# Designing an antibody Fv against a bacterial DUF3791 domain-containing protein

The binder covers a mostly helical surface of the bacterial DUF3791 domain-containing protein, where tyrosines lie among charged and polar side chains beside a serine-rich loop. All structures and binding outcomes here are computed predictions, not measurements.

Target sequence: MHTPYDFQLEEKPKVLQDTTNFLAYCIESYKFAKQYTGKQVISLFDKYGVLDYIIDCAGALHTTGEQYIIQDIDDYIASSGSKVTCKD

Starting binder: VH: QITLKESGPTLVKPTQTLTLTCTFSGFSLSTSNVRVSWIRQPPGKALEWLASIWSKDLTRNNPSLKSRLTVTKDTSKNQVVLTMTNMDPVDTATYYCARSVDKSIGADGFDIWGQGTLVTVSS VL: DIQMTQSPSSLSTSVGDRVTITCRASQDIDNFLAWYQQKPGKAPKLLIYAADSLQSGVASRFSGSGSGTDFTFTISSLQPEDVATYFCQQDLSLPYTFGQGTKLEIK

The predicted pose of the binder on its target:
Amino acid sequence: MHTPYDFQLEEKPKVLQDTTNFLAYCIESYKFAKQYTGKQVISLFDKYGVLDYIIDCAGALHTTGEQYIIQDIDDYIASSGSKVTCKD
Amino acid sequence: QITLKESGPTLVKPTQTLTLTCTFSGFSLSTSNVRVSWIRQPPGKALEWLASIWSKDLTRNNPSLKSRLTVTKDTSKNQVVLTMTNMDPVDTATYYCARSVDKSIGADGFDIWGQGTLVTVSS
Amino acid sequence: DIQMTQSPSSLSTSVGDRVTITCRASQDIDNFLAWYQQKPGKAPKLLIYAADSLQSGVASRFSGSGSGTDFTFTISSLQPEDVATYFCQQDLSLPYTFGQGTKLEIK
Repeated sequence: MHTPYDFQLEEKPKVLQDTTNFLAYCIESYKFAKQYTGKQVISLFDKYGVLDYIIDCAGALHTTGEQYIIQDIDDYIASSGSKVTCKD
Repeated sequence: QITLKESGPTLVKPTQTLTLTCTFSGFSLSTSNVRVSWIRQPPGKALEWLASIWSKDLTRNNPSLKSRLTVTKDTSKNQVVLTMTNMDPVDTATYYCARSVDKSIGADGFDIWGQGTLVTVSS
Repeated sequence: DIQMTQSPSSLSTSVGDRVTITCRASQDIDNFLAWYQQKPGKAPKLLIYAADSLQSGVASRFSGSGSGTDFTFTISSLQPEDVATYFCQQDLSLPYTFGQGTKLEIK
């Protein structure tokens, strides 16, 4: 799980689909937790490189709960996108 | 008092590489949640965003120029450097550095600007 | 890219008048909009962020409103020092984009 893809009707490798599904899950979880709009979350994530961070760390983040993921994203943003090794 | 100041050449020949430096006083690039951006304004025209860098080397470049732009930081000098390759007369503009911080989830705004430096590209 | 279109391109009015400038985004940008003032030979100055929030140190005669695609900037009572060009800017998505400006003059 290392690259994001737009979800399409065409068949995609399961690993790429799982990464896309996980990104969507993280976005929706963050949106509801913060009561932000989807546009606010996407803008924030794009500006701070959160999408790339989630992709790079998807393996470790998949094994955690929703509240941990939200806190981890908050920590990443608070560090202004500091280089952070995945906790694996 | 927080200030930003642009420095570099004011005249560049076509095809040459432009290097501009933004020097910060009154805050640390490495310890705050600021974005530093390069923005240019051709004479009599709208502002154009070029690139941004966060205090931790995260960068974003304007896609229309991305292969020409490199933004780096030198934390020992509290500076951000813009490098722009293959300059052309159409790149003649006043170049600004500016900072933004997270003011609200709705918008950040560029709340501090340098004075700007006019760069002329001609033979 | 999100296009920002301002209206009018120039405006001439009297001291004390109410000034209104509009900005339209080519797509919904929620409240991701800022307004700047720029005087000749000077860098832009941030006046309004998040569509309607006044920047610290900016006079209360300046205000902003709107959301989505249509935004309004207002000077409640024009002062001589307000002669400048005014720009809107979206920061919802990269590249950040600016309106072409509205030049404000006094009759």

Numbering is sequential along each chain, and binder residues are marked heavy or light. Each design is built on and compared with the baseline, the best design so far.

## Heavy K to H at position 56

Problem: Give me a call on this CDR-H2 change: keep, cut, or indifferent?

Solution: Cut; predicted binding worsens. The lysine rests against target S79, S80 and S82. Histidine may lack the reach, but the design has no reliable placement to confirm this.

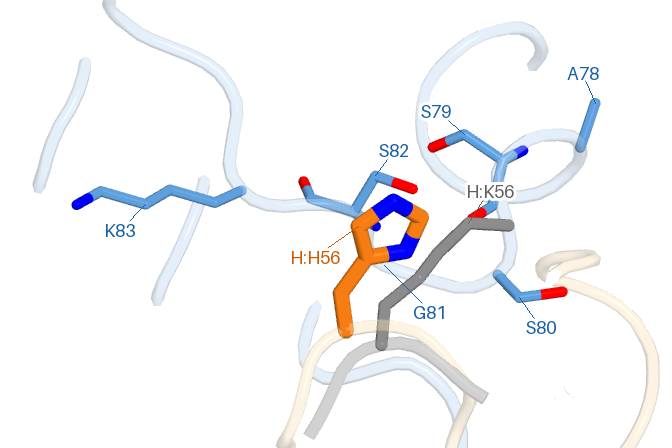
Heavy K to H at position 56 on the earlier pose, with the old side chain gray, the new orange, and target residues including S79, S80 and S82 blue. Dashes in these pictures mark polar contacts in a single prediction; some don't hold up in repeat predictions, and the text doesn't count them.

## Heavy K to Y at position 56 and R to K at 60; light D to K at 30

Problem: Are these changes expected to increase affinity?

Solution: No; a decrease is expected. In the baseline, heavy K56 meets the serine-rich loop, heavy R60 hydrogen-bonds to the target D46 backbone, and light D30 touches target K39. The new pose is uncertain, and no single change can be blamed.

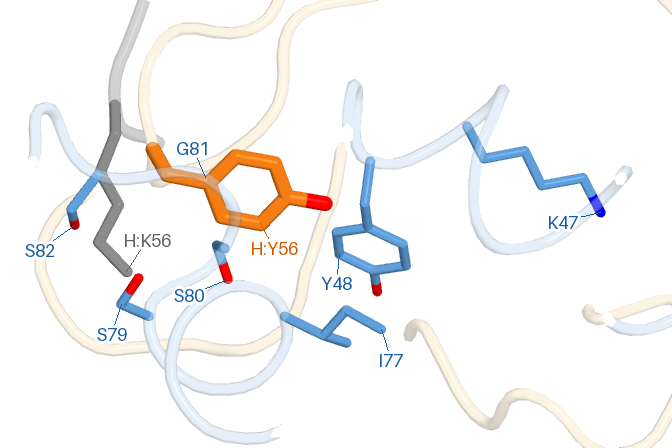
Heavy K to Y at position 56 on the earlier pose, near target S79, S80 and S82.

## Heavy N to D at position 33

Problem: Does this CDR-H1 change leave the target bound more firmly than the baseline does?

Solution: Yes, more firmly in the model, and it carries forward. The asparagine grazes target Y48, while aspartate has no lasting contact. Heavy D57 now meets target S82, so the benefit may be indirect.

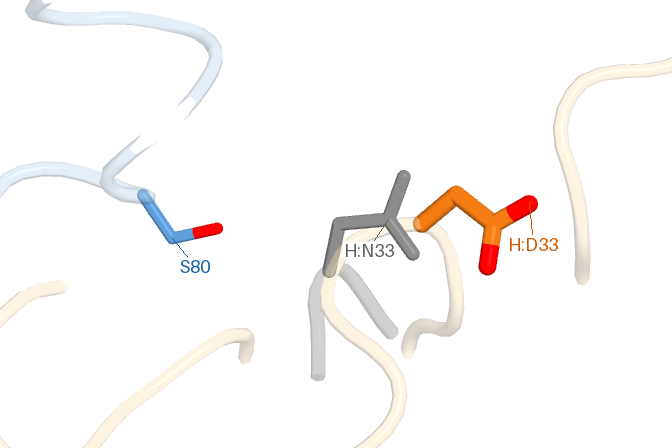
Heavy N to D at position 33, near target S80.

## Heavy D to I at position 102

Problem: Is this CDR-H3 change positive, negative, or null for affinity?

Solution: Positive, the model predicts, and it joins the baseline. The aspartate only brushes target Y48; isoleucine packs against target A78, which plausibly prefers a nonpolar neighbour. The binder shifts, bringing heavy W54 onto target S80 and taking heavy I105 off target Y36.

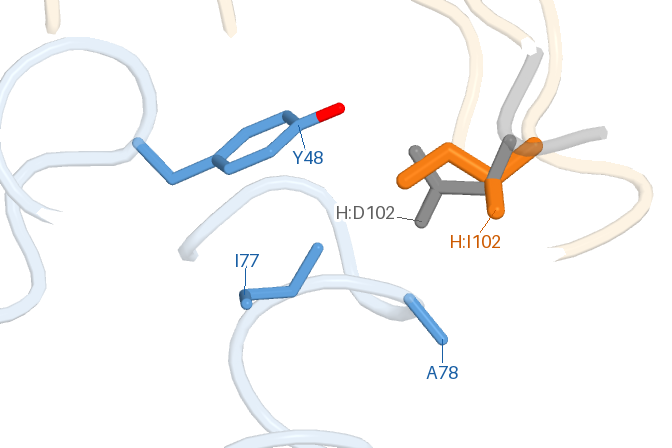
Heavy D to I at position 102 in the new pose, near target Y48, I77 and A78.

## Heavy D to Y at position 33 and V to A at 34; light D to Y at 28

Problem: How do these changes affect complex formation?

Solution: It is predicted to be strongly disfavoured, with no dependable pose. In the baseline, heavy D33 bonds through its backbone to target S80, which heavy V34 skims, and light D28 hydrogen-bonds to target Q40. Bulky tyrosines may disrupt these polar contacts.

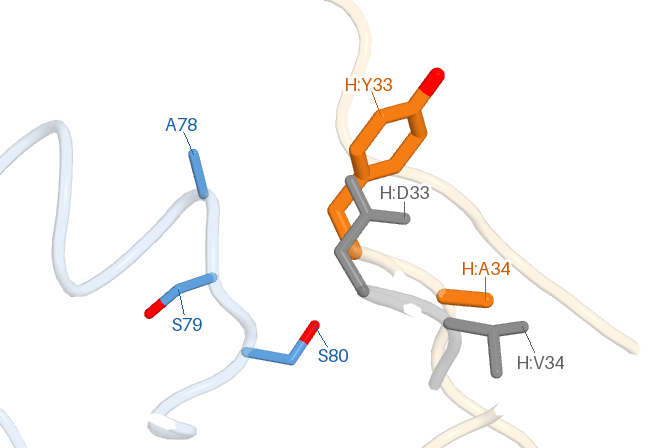
Heavy D to Y at position 33 and V to A at 34 on the earlier pose, near target A78–S80.

## Heavy R to N at position 35, K to W at 56 and I to V at 105

Problem: Keep, cut, or indifferent?

Solution: Cut; predicted binding worsens greatly. Beforehand, heavy R35 contacts target Y48 and the I77 backbone, heavy I105 lies against target D74 and I77, and heavy K56 has no stable partner. The design cannot be placed reliably, leaving the cause unresolved.

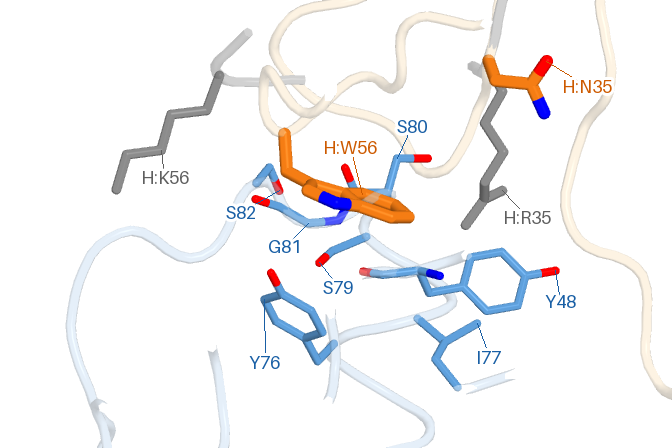
Heavy R to N at position 35 and K to W at 56 on the earlier pose, near target Y48, I77 and S80.

## Light Y to D at position 96

Problem: Is this CDR-L3 change expected to increase affinity?

Solution: No; no difference is expected, and the baseline stays. Packing against target K47 becomes a salt bridge. Heavy R35 leaves target Y48 and sits near that same positive lysine, perhaps offsetting the attraction.

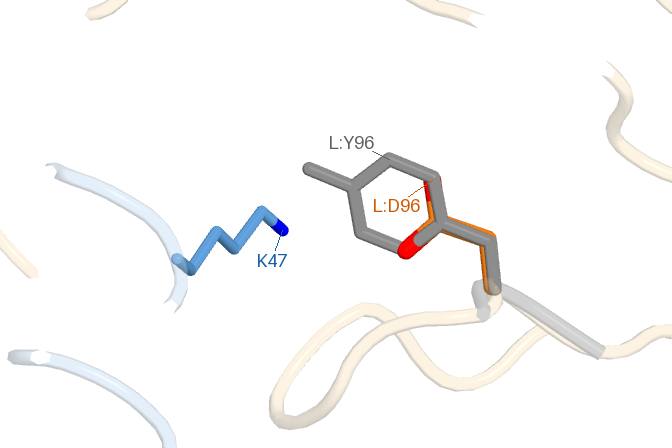
Light Y to D at position 96, near target K47.

## Light D to L at position 30

Problem: Does this CDR-L1 change leave the target bound more firmly?

Solution: Yes, firmer binding is predicted, and the change is kept. The aspartate contacts target Y36, whereas leucine covers both Y36 and Q40. A nonpolar side chain probably suits the aromatic ring better.

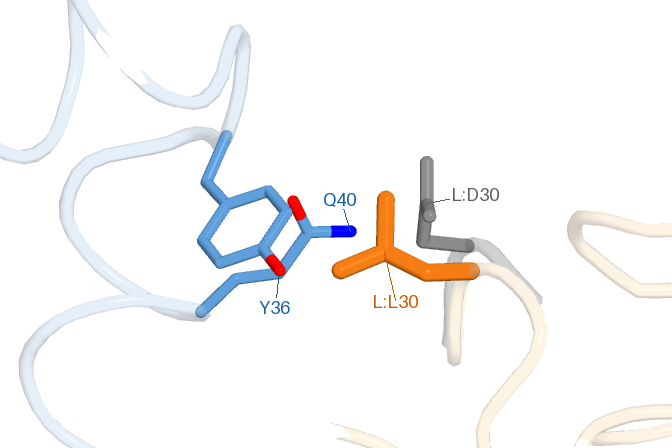
Light D to L at position 30, near target Y36 and Q40.

## Heavy V to A at position 34 and D to M at 108; light Y to F at 96

Problem: Positive, negative, or null for affinity?

Solution: Null, by prediction, so the baseline stands. Heavy position 108 trades a hydrogen bond with target Y48 for packing against K47, which light F96 still touches. The heavy G106 backbone gains bonds to both target residues. Possibly offsetting this, heavy A34 and W54 lose touch with target S80.

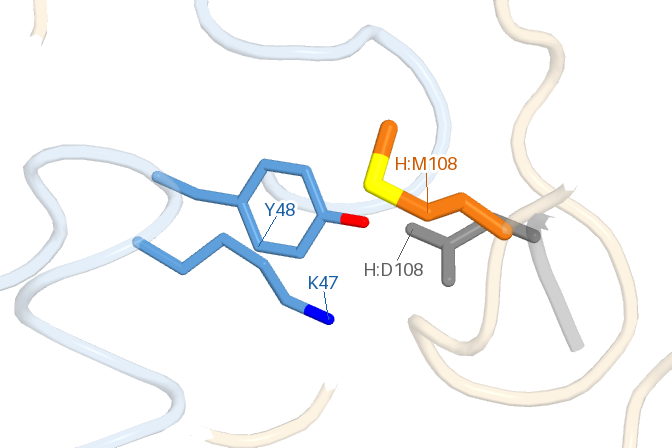
Heavy D to M at position 108, near target K47 and Y48.

## Light D to S at position 52

Problem: What does this CDR-L2 change do to complex formation?

Solution: It is predicted to have no effect and is not kept. Neither side chain contacts the target consistently, which probably explains the result.

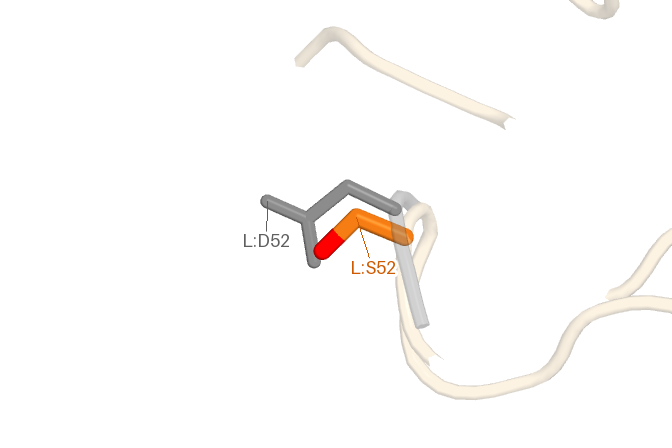
Light D to S at position 52, with no target residue nearby.

## Heavy R to G at position 35 and D to M at 108; light Y to F at 96

Problem: What is your call: keep, cut, or indifferent?

Solution: Keep all three; predicted binding improves. Heavy M108 and light F96 again lie against target K47, and heavy G106 again bonds to target K47 and Y48. Heavy R35 only skims target Y48 and S80, and glycine has no steady partner.

The earlier neutral combination changes heavy V34 instead of R35. This suggests that removing a bulky positive side chain, retaining the valine, or both, matters here.

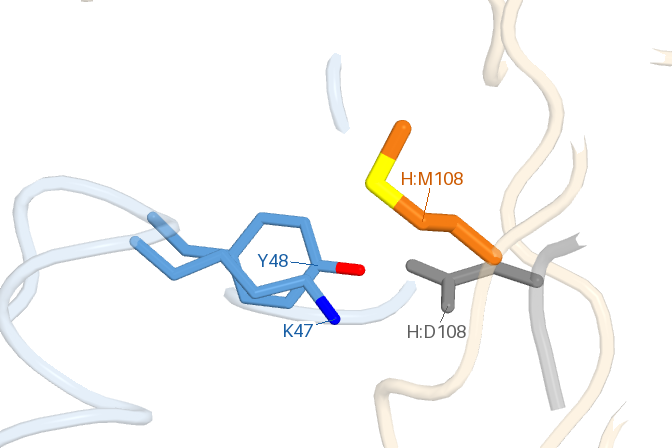
Heavy D to M at position 108, beside target K47 and Y48.

## Light L to S at position 30

Problem: Is this change expected to increase affinity?

Solution: No; a decrease is expected. Leucine lies against target Y36 and Q40, which serine hardly reaches. Like the starting aspartate, serine probably offers too little nonpolar surface.

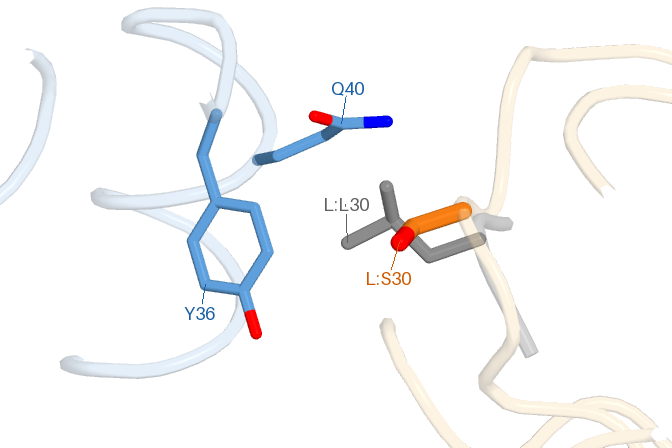
Light L to S at position 30, near target Y36 and Q40.

## Light L to H at position 94

Problem: Is the target held more firmly after this CDR-L3 change?

Solution: No, less firmly in the model. Leucine packs against target D46 and K47; histidine keeps the K47 contact and hydrogen-bonds to D46. Heavy M108 loses target K47, however, which may outweigh the new bond.

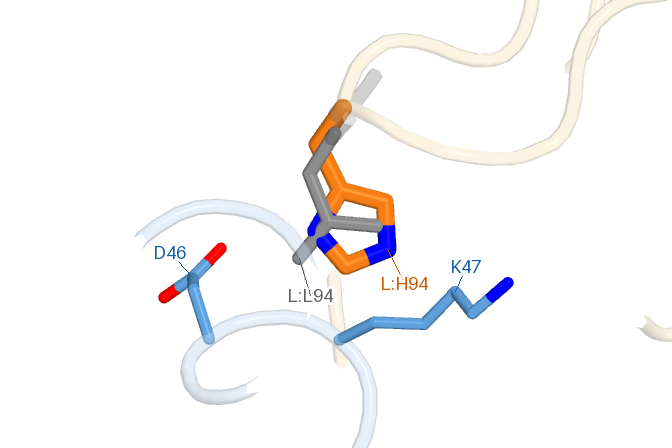
Light L to H at position 94, near target D46 and K47.

## Heavy D to N at position 33

Problem: Is this reversal positive, negative, or null for affinity?

Solution: Null, as computed, so aspartate stays. Both residues merely graze target A78–S80. The earlier advantage of aspartate may depend on the surrounding design.

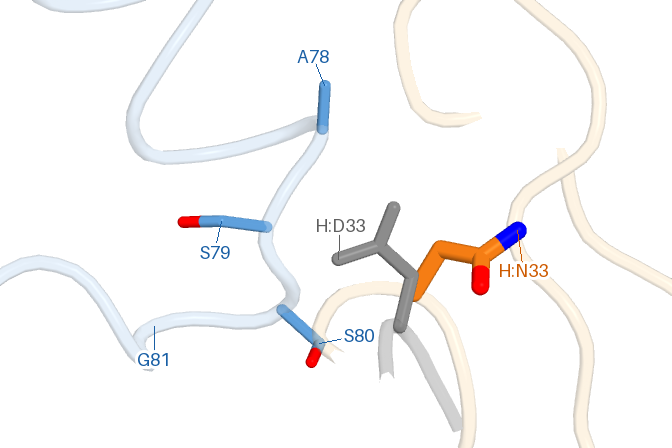
Heavy D to N at position 33, near target A78–G81.

## Heavy S to Q at position 30, S to Y at 32 and K to W at 56

Problem: How does complex formation respond?

Solution: It is predicted to be strongly disfavoured. Heavy position 30 has no stable contact either way, but heavy Y32 loses the backbone bond to target S80. Heavy W56 rests on target Y48 and G81, giving up lysine's hydrogen bonds to Y76 and S80. Large rings may fit this loop poorly, though no change is isolated.

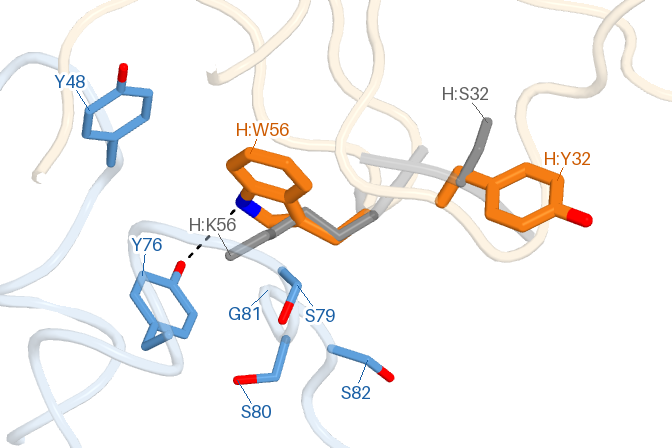
Heavy S to Y at position 32 and K to W at 56, near target Y48, Y76 and S80.

## Light L to Y at position 92

Problem: Keep, cut, or indifferent for this CDR-L3 change?

Solution: Cut; predicted binding worsens sharply. Leucine fits against target Q40 and S43. Tyrosine may be too large for that helix face, although no trustworthy pose emerges to show it.

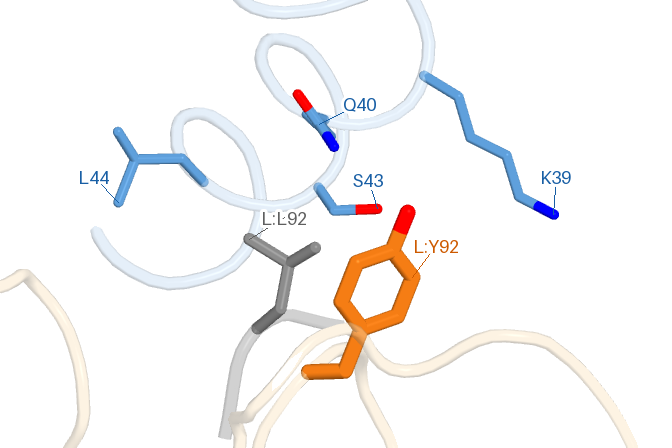
Light L to Y at position 92, near target Q40 and S43.

## Heavy I to V at position 102

Problem: Is this change expected to raise affinity?

Solution: No; no difference is expected, and isoleucine stays. Valine keeps the contacts with target Y48 and S80 but loses A78, so a smaller nonpolar residue apparently suffices.

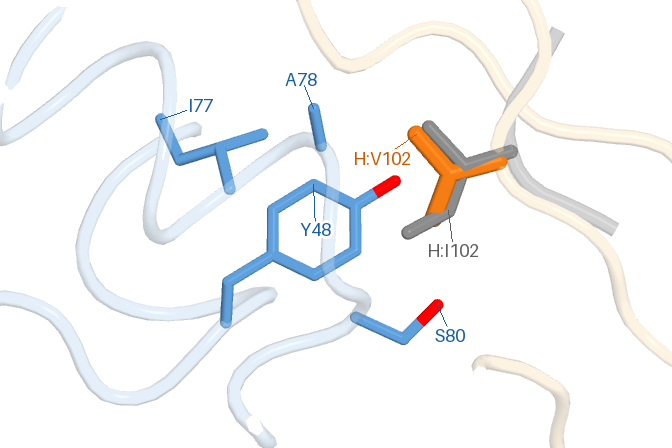
Heavy I to V at position 102, near target Y48, A78 and S80.

## Light S to A at position 93

Problem: Does this CDR-L3 change leave the target bound more firmly?

Solution: No, about as firmly by prediction, and the baseline holds. Both residues only brush target S43, suggesting the hydroxyl contributes little.

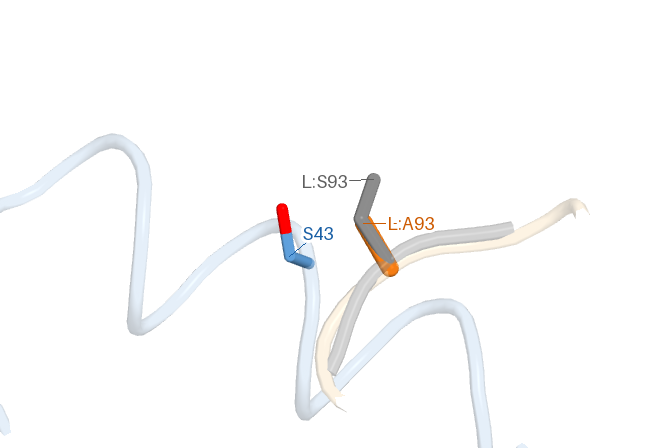
Light S to A at position 93, near target S43.

## What this target wants from a binder

The best design carries heavy D33, G35, I102 and M108 with light L30 and F96. It is predicted to bind far better than the start, with a confidently modelled interface.

Final binder: VH: QITLKESGPTLVKPTQTLTLTCTFSGFSLSTSDVGVSWIRQPPGKALEWLASIWSKDLTRNNPSLKSRLTVTKDTSKNQVVLTMTNMDPVDTATYYCARSVIKSIGAMGFDIWGQGTLVTVSS VL: DIQMTQSPSSLSTSVGDRVTITCRASQDILNFLAWYQQKPGKAPKLLIYAADSLQSGVASRFSGSGSGTDFTFTISSLQPEDVATYFCQQDLSLPFTFGQGTKLEIK

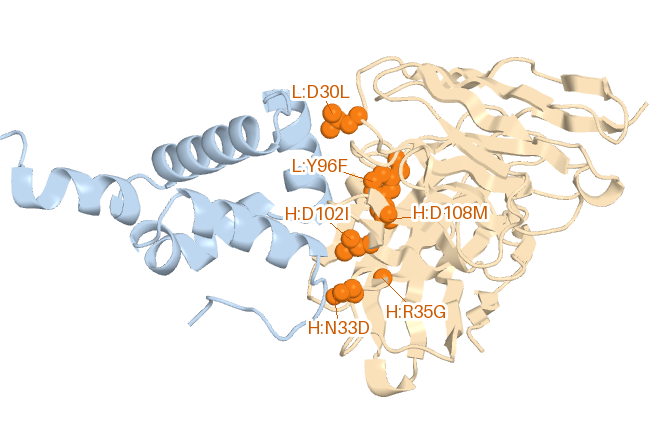
The final complex, with the target pale blue, the binder pale orange, and side chains that differ from the start as orange spheres.

Around target K47 and Y48, the predictions favour nonpolar packing from heavy W54, L58 and M108, isoleucine or valine at heavy 102, and light L94 and F96. Light D91 supplies a salt bridge to target K47, and heavy G106 adds backbone hydrogen bonds.

On one flank, they favour leucines at light 30 and 92 against target Y36, Q40 and S43, with light D28 bonding to Q40. On the other, they favour keeping heavy K56 against target Y76 and S80, with backbone bonds from heavy S32 and V34 to S80.

They argue against replacing heavy K56, placing a small polar residue at light 30, or putting tyrosine at light 92. Trading packing for a polar bond brings no predicted gain at light 96 and a predicted loss at light 94.